Designing a minibinder for a Polynucleobacter carrier domain

The target is a carrier domain-containing protein from Polynucleobacter, possibly one domain of a longer chain. Its site spans helices and loops, mixing hydrophobic side chains with serines and acidic residues.

Target sequence: MLTFDNIISLIQDSLDGLYSASMIESKIQISDNTPLFGGQSNIDSMCFVALITDVEDGLCRSTGKDVFVVLSDIEELYPDSPVLTAGMLANYLVSLGND

Starting binder, 94 residues: SPRERERKLRKILRVLVRIFRDLLGDGFPPGEAPPAPGKRAAWRRGFGLQDILDILRAAKEHLSEEGFRESAEELLEEAEPDPPVARRIREVIQ

Backbone model:
Amino acid sequence: MLTFDNIISLIQDSLDGLYSASMIESKIQISDNTPLFGGQSNIDSMCFVALITDVEDGLCRSTGKDVFVVLSDIEELYPDSPVLTAGMLANYLVSLGND
Amino acid sequence: SPRERERKLRKILRVLVRIFRDLLGDGFPPGEAPPAPGKRAAWRRGFGLQDILDILRAAKEHLSEEGFRESAEELLEEAEPDPPVARRIREVIQ
């Protein structure tokens, strides 16, 4: 029942929350290609982990089951990309949440 | 806001233990995961132990001693099989 767009909204909500918590200095409006981690990203590792916690919580609420992000699994999907984009993360999370 | 930051930091620490296990289980570096022969994916290359230590330092600065110590001790338990890593974590806790 999870859609790609639902997960993009979860990611957006997390980034908005980081701004509200003063953990990032500017609001980030995401699209599929927005870098979240890696070469071109302006998001530090603490904020990236915070994002992971927020999407896990959102998936748990949506699916009713404990969902855990495994970074090494994402790495296997996108080994050559210099960045992890919002679209790439959402694609992984759709598979994780619907399985 | 400081209150929202504290709440987010507590959540981060709970997940950090699992991420740390993921890092150690994959043999960071020199992980020889079969699909990636001794290499991390390009996007993940910069995330490792130092980032975990930096997150612990930030949490120590902003959390109560009790809240910080509970999570930090759990992370230390996961690091015990690797004494150099455990020492790095203890240094931050103190």

All structures and binding effects here come from computation, not experiment. Each step mutates the working design, the best binder so far, and mutations carry forward only where stated. Residues belong to the binder unless marked as the target's.

What comes of D to L at position 22 and W to Y at position 43? In helix 1, D22 hydrogen-bonds to target L71 and S72, while loop residue W43 nestles among target F37, I74, E75, V83 and L84. The pair is predicted to be harmful. The binder shifts, L22 grazes target V69, and Y43 rests only on target E75. Tyrosine may be too small and polar for this patch.

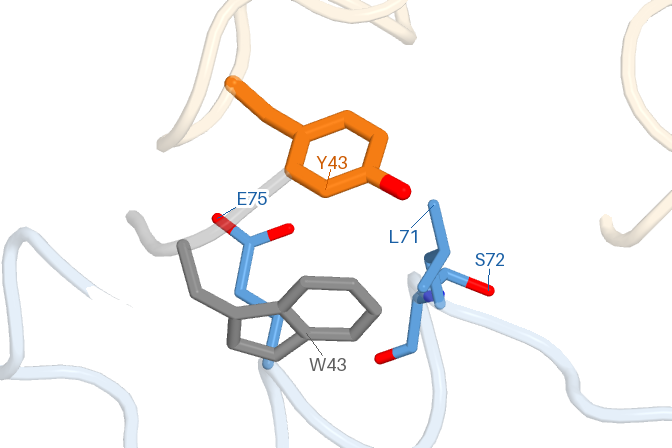
W to Y at position 43 near target L71, S72 and E75, with the old binder overlaid on the new pose (old side chain gray, new orange, target residues blue). Only one of the repeated predictions is pictured each time, with dashes for its possible hydrogen bonds; the text counts only contacts that most of the models share.

How about D to K at position 22 with A to E at position 41? Loop residue A41 touches target E75 and P79, and D22 holds target L71 and S72. The result is a predicted loss. K22 meets target V70 without hydrogen bonding, and E41 only brushes target P82, perhaps repelled by the acidic surroundings.

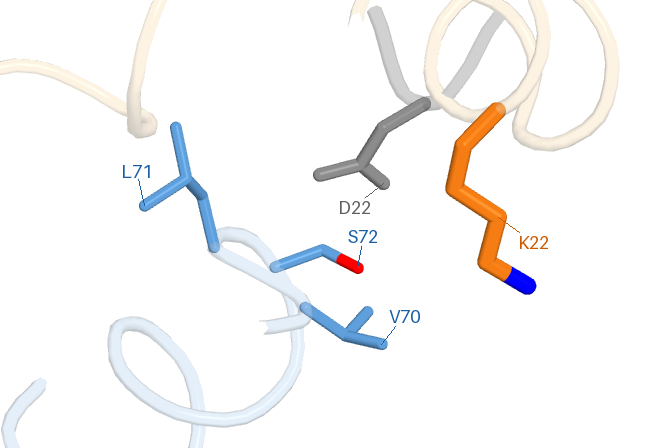
D to K at position 22, with target V70, L71 and S72.

Do P to A at position 35 and R to K at position 40 matter? Of these loop residues, only R40 reaches the target, grazing its E75. The step is predicted to be harmless. K40 keeps the charge and skims target E75 and P79.

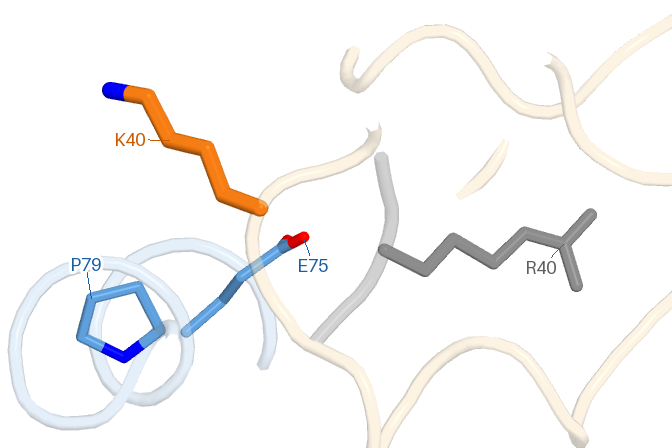
R to K at position 40, overlaid near target E75 and P79.

What if D to L at position 22 accompanies F to Q at position 47? D22 bonds to target L71 and S72, and loop residue F47 covers target F37, S45 and V49. This is predicted to destabilize the complex greatly. No reliable binding arrangement emerges, so blaming the lost aromatic packing remains a guess.

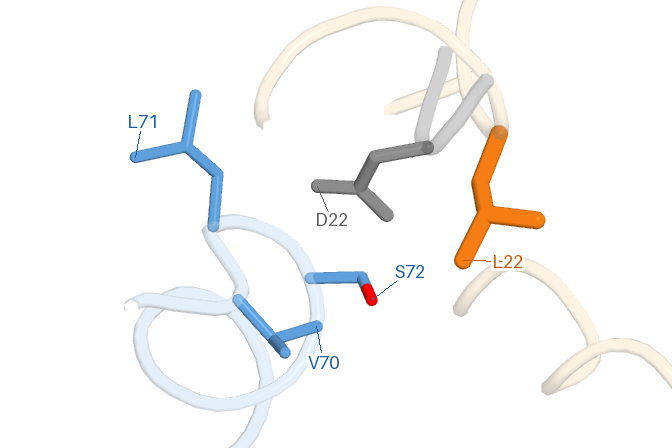
D to L at position 22, laid onto the earlier pose near target V70, L71 and S72.

How do R to K at position 18 and I to L at position 19 fare? In helix 1, R18 forms a salt bridge with target E56 and touches target F68, while I19 meets target V49. The score is essentially unchanged. K18 preserves both interactions, probably through its similar charge and reach, while L19 brushes target I52 and V69.

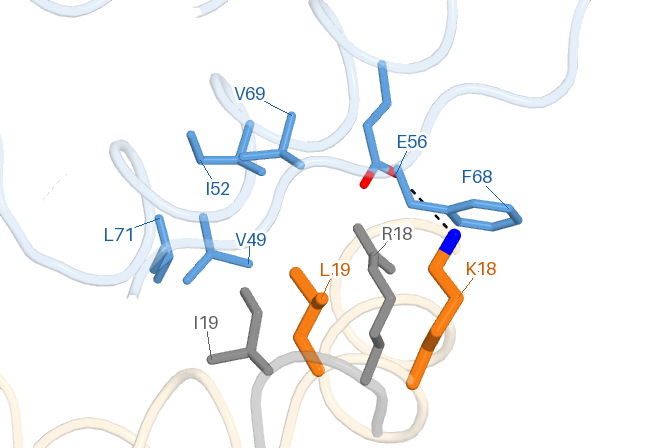
R to K at position 18 and I to L at position 19, with target V49, E56 and F68.

What follows I to Q at position 12 and I to F at position 55? I12 in helix 1 lies against target V49 and A50, and I55 in helix 2 against target M46. Neither gain nor loss is predicted. Q12 touches target A50 and T53, and F55 spans target M46 and V49. Added packing by V15 and I19 may offset contacts lost near the binder's N-terminus.

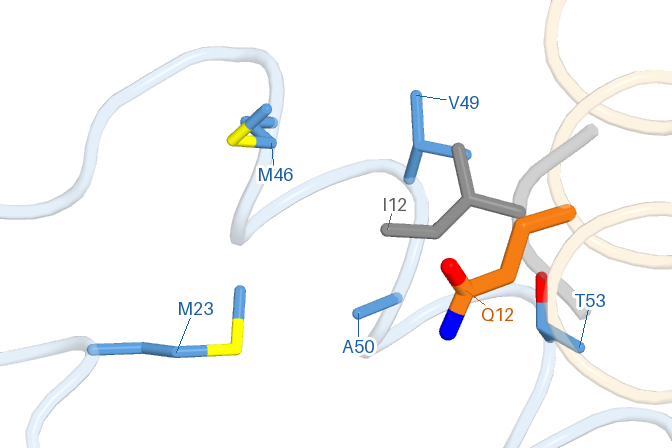
I to Q at position 12, with target V49, A50 and T53.

What about S to N at position 1 and D to Y at position 51? S1 shares a backbone hydrogen bond with target S20, and D51 in helix 2 bonds to target S45. The variant is inferior by the score. N1 loses contact, while Y51 covers target F37, S45 and V49. F47 loses the latter two, suggesting that the rings compete for space.

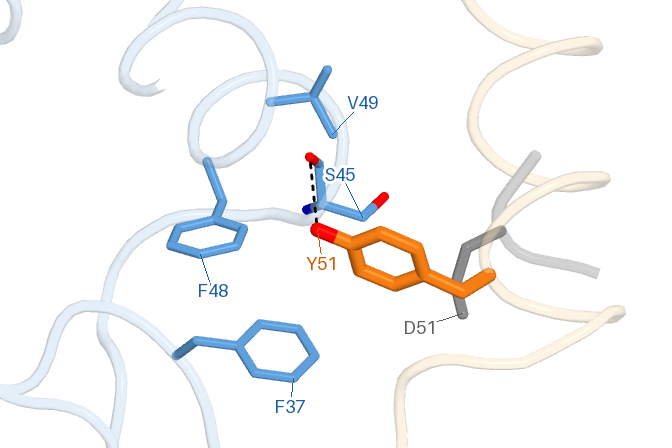
D to Y at position 51, with target F37, S45 and V49.

How does helix 1 respond to R to I at position 18 and D to P at position 22? R18 pairs with target E56, and D22 with target L71 and S72. A loss is predicted. Neither replacement holds a steady contact, plausibly because isoleucine lacks charge and proline can distort a helix.

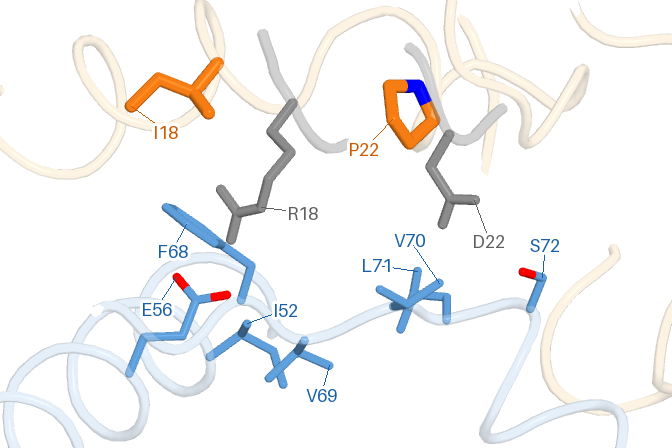
R to I at position 18 and D to P at position 22, with target E56, L71 and S72.

What do G to A at position 38 and P to E at position 84 do? Neither G38, in a loop, nor P84, in helix 4, steadily touches the target. The pair is predicted to be helpful and enters the working design. The new residues make no steady contact either, so contacts do not explain the gain.

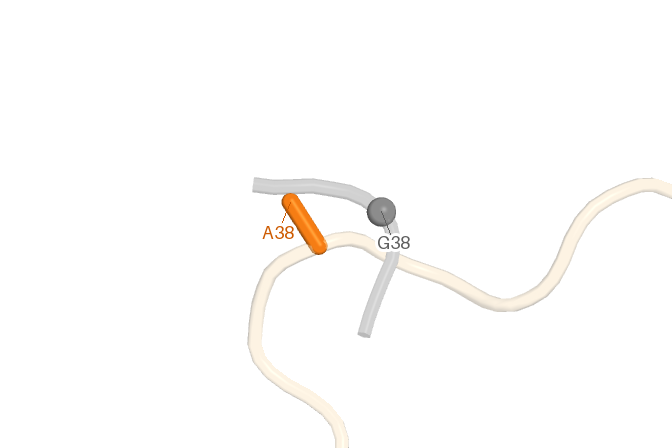
G to A at position 38, with no target residue close enough to draw.

And R to E at position 3 with P to G at position 37? R3 in helix 1 and P37 in a loop also lack steady target contacts. These mutations are predicted to be harmless, and neither creates a lasting contact.

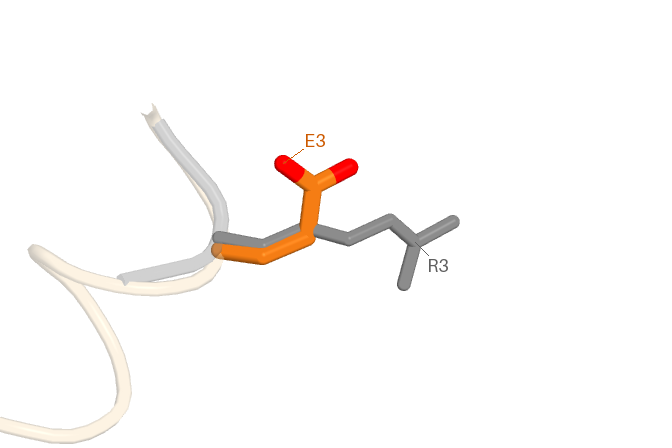
R to E at position 3, with no target residue close enough to draw.

What happens with A to S at position 41 and R to Y at position 44? Both loop residues hold target E75, A41 through its backbone and R44 through a salt bridge. The predicted loss is large. S41 keeps the backbone bond and Y44 lies against target L71, S72 and E75, but this packing apparently cannot replace the charge pair.

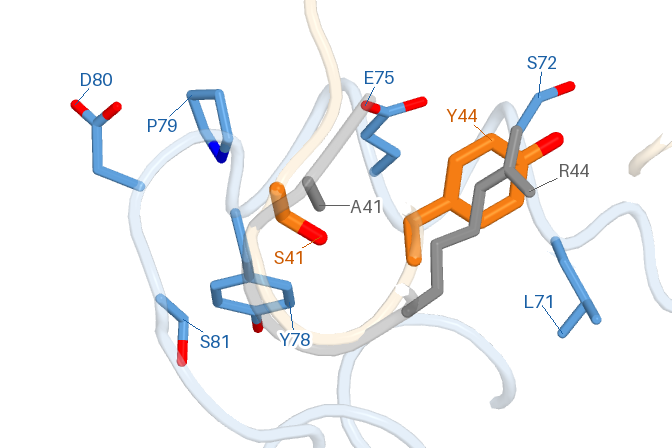
A to S at position 41 and R to Y at position 44, with target L71, S72 and E75.

Where do R to H at position 18 and A to K at position 41 lead? R18 pairs with target E56, and A41 touches target E75 and P79. The variant is far inferior by the score. Both replacements make only glancing contacts. Histidine is probably too short and weakly charged for the salt bridge, and lysine may not fit alanine's place.

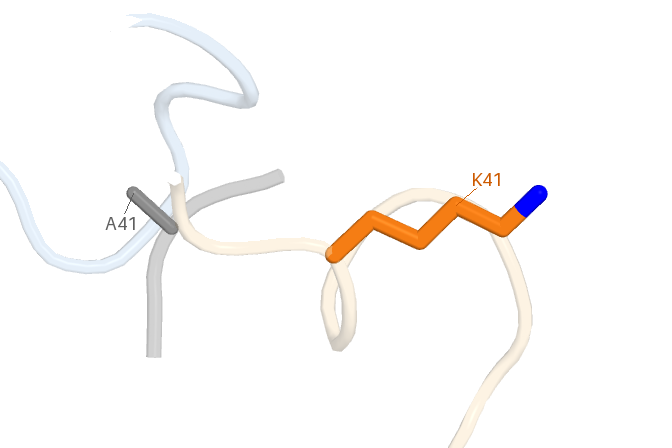
A to K at position 41 in overlay, with no target residue close enough to draw.

What is the effect of R to I at position 44 and F to Y at position 47? R44 pairs with target E75, and F47 rests on target F37 and S45. The step is predicted to be very harmful. Both positions keep their packing, but the salt bridge disappears and D22 loses packing with target V70 and L71. Lost charge is again a likely cause, though the added hydroxyl may contribute.

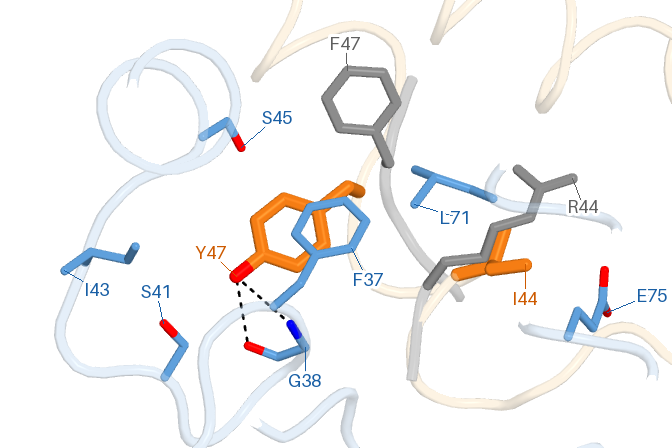
R to I at position 44 and F to Y at position 47, with target F37, S45 and E75.

How about K to R at position 11 and D to N at position 22? K11 in helix 1 forms salt bridges with target D54 and D57, and D22 bonds to target L71 and S72. The score stays about level. R11 retains target D57, while N22 merely grazes target V69. New contacts from P34 and P37 may compensate, so D22's hydrogen bonds seem dispensable here.

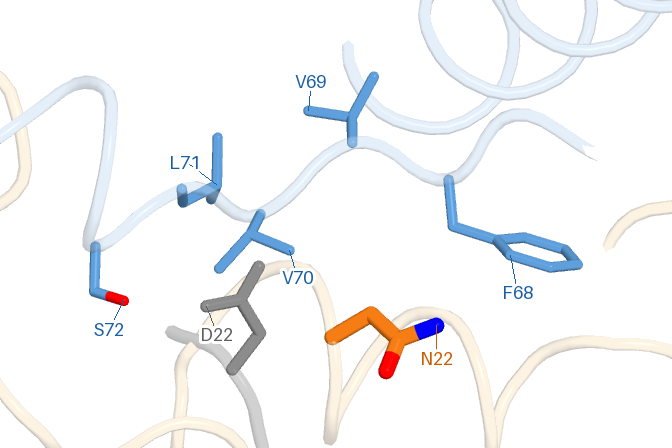
D to N at position 22, with target V69, L71 and S72.

What comes of K to F at position 8 and A to S at position 42? K8 in helix 1 lies along target G17, L18, A21 and M23 and pairs with target D54. Loop residue A42 skims target P79, S81 and P82. This is a predicted gain, and the working design takes both mutations. F8 keeps those neighbors without the salt bridge, and S42 hydrogen-bonds to target E75 as A41 lets go. The ring may suit its largely nonpolar surroundings, but neither mutation can be credited alone.

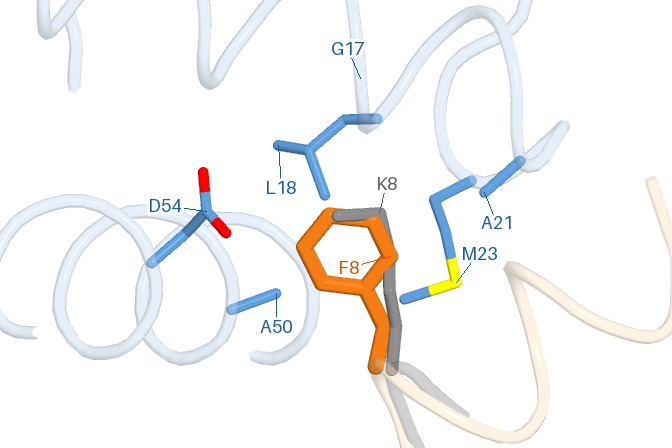
K to F at position 8, with target L18, A21, M23 and D54.

What follows D to K at position 26 and E to I at position 78? Neither D26, in a loop, nor E78, in helix 3, has a steady target contact. The pair is predicted to stabilize the complex and is carried forward. K26 reaches target S72, I78 stays off the interface, and helix 1 gains packing on target V49 and T53 while losing N-terminal contacts. Shedding negative charge may suit this acidic target.

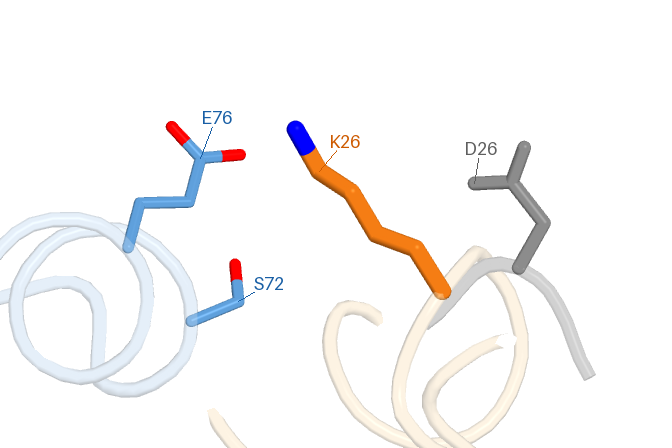
D to K at position 26, overlaid near target S72 and E76.

How do K to Y at position 11 and S to T at position 42 fare? K11 pairs with target D57, and S42 bonds to target E75. A large loss is predicted. T42 keeps its bond and adds packing, whereas Y11 only brushes target T53 and D57, making the missing salt bridge the likelier cause.

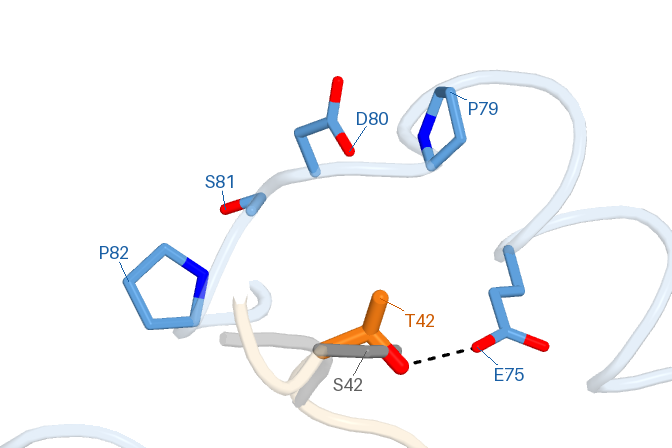
S to T at position 42, with target E75 and P79.

What about K to Y at position 26 and A to F at position 41? K26 touches target S72, and A41 now skims target D80, S81 and P82. By the score, this is far inferior. Y26 loses contact and F41 settles on target L71. Lost charge or a rearranged loop could be responsible.

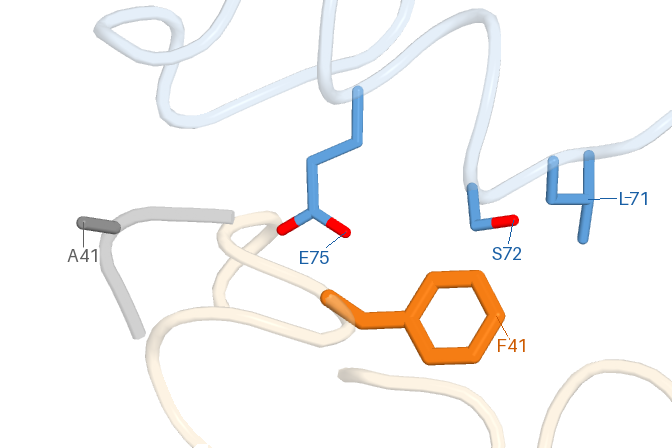
A to F at position 41, overlaid near target L71, S72 and E75.

What happens with K to L at position 26 and I to M at position 55? K26 meets target S72, and I55 covers target S45, M46 and V49. The pair is predicted to destabilize the complex severely. L26 makes no steady contact, M55 misses target V49, and the binder shifts, costing F8 much of its packing. Either lysine's charge or isoleucine's branched shape may help position the binder.

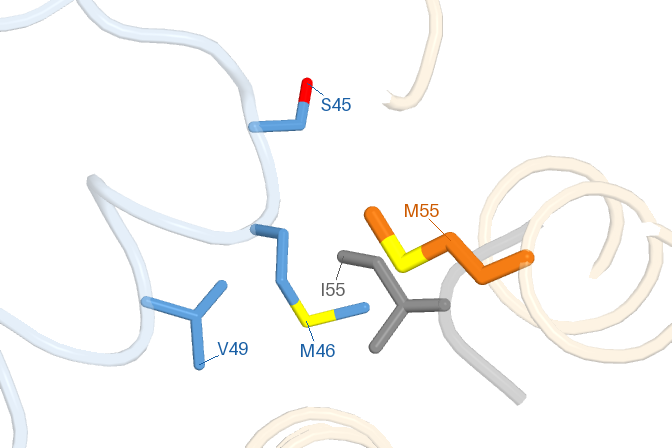
I to M at position 55, with target S45, M46 and V49.

The best design carries F8, K26, A38, S42, I78 and E84. It is far superior to the start by the score, and its interface is confidently predicted.

Final sequence: SPRERERFLRKILRVLVRIFRDLLGKGFPPGEAPPAPAKRASWRRGFGLQDILDILRAAKEHLSEEGFRESAEELLEIAEPDPEVARRIREVIQ

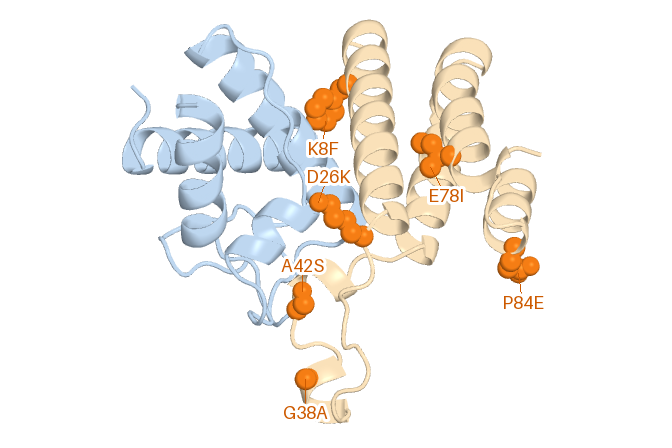
The final complex, with the target pale blue, the binder pale orange and side chains that differ from the start as orange spheres.

The predictions favor a hydrophobic center edged with positive charge, although paired mutations leave individual roles uncertain. F8, I12, V15, I19, F47 and I55 cover the surface around target M46, V49, A50 and T53, and the large ring of W43 sits by target I74, V83 and L84. Basic side chains are favored at positions 11, 18 and 44, facing target D57, E56 and E75 respectively, and at position 26, beside target S72. Small polar residues suit positions 22, 42 and 51. The predictions argue against removing those positive charges, replacing W43 or F47 with more polar residues, adding bulk at position 41 or 51, or placing leucine, lysine or proline at position 22.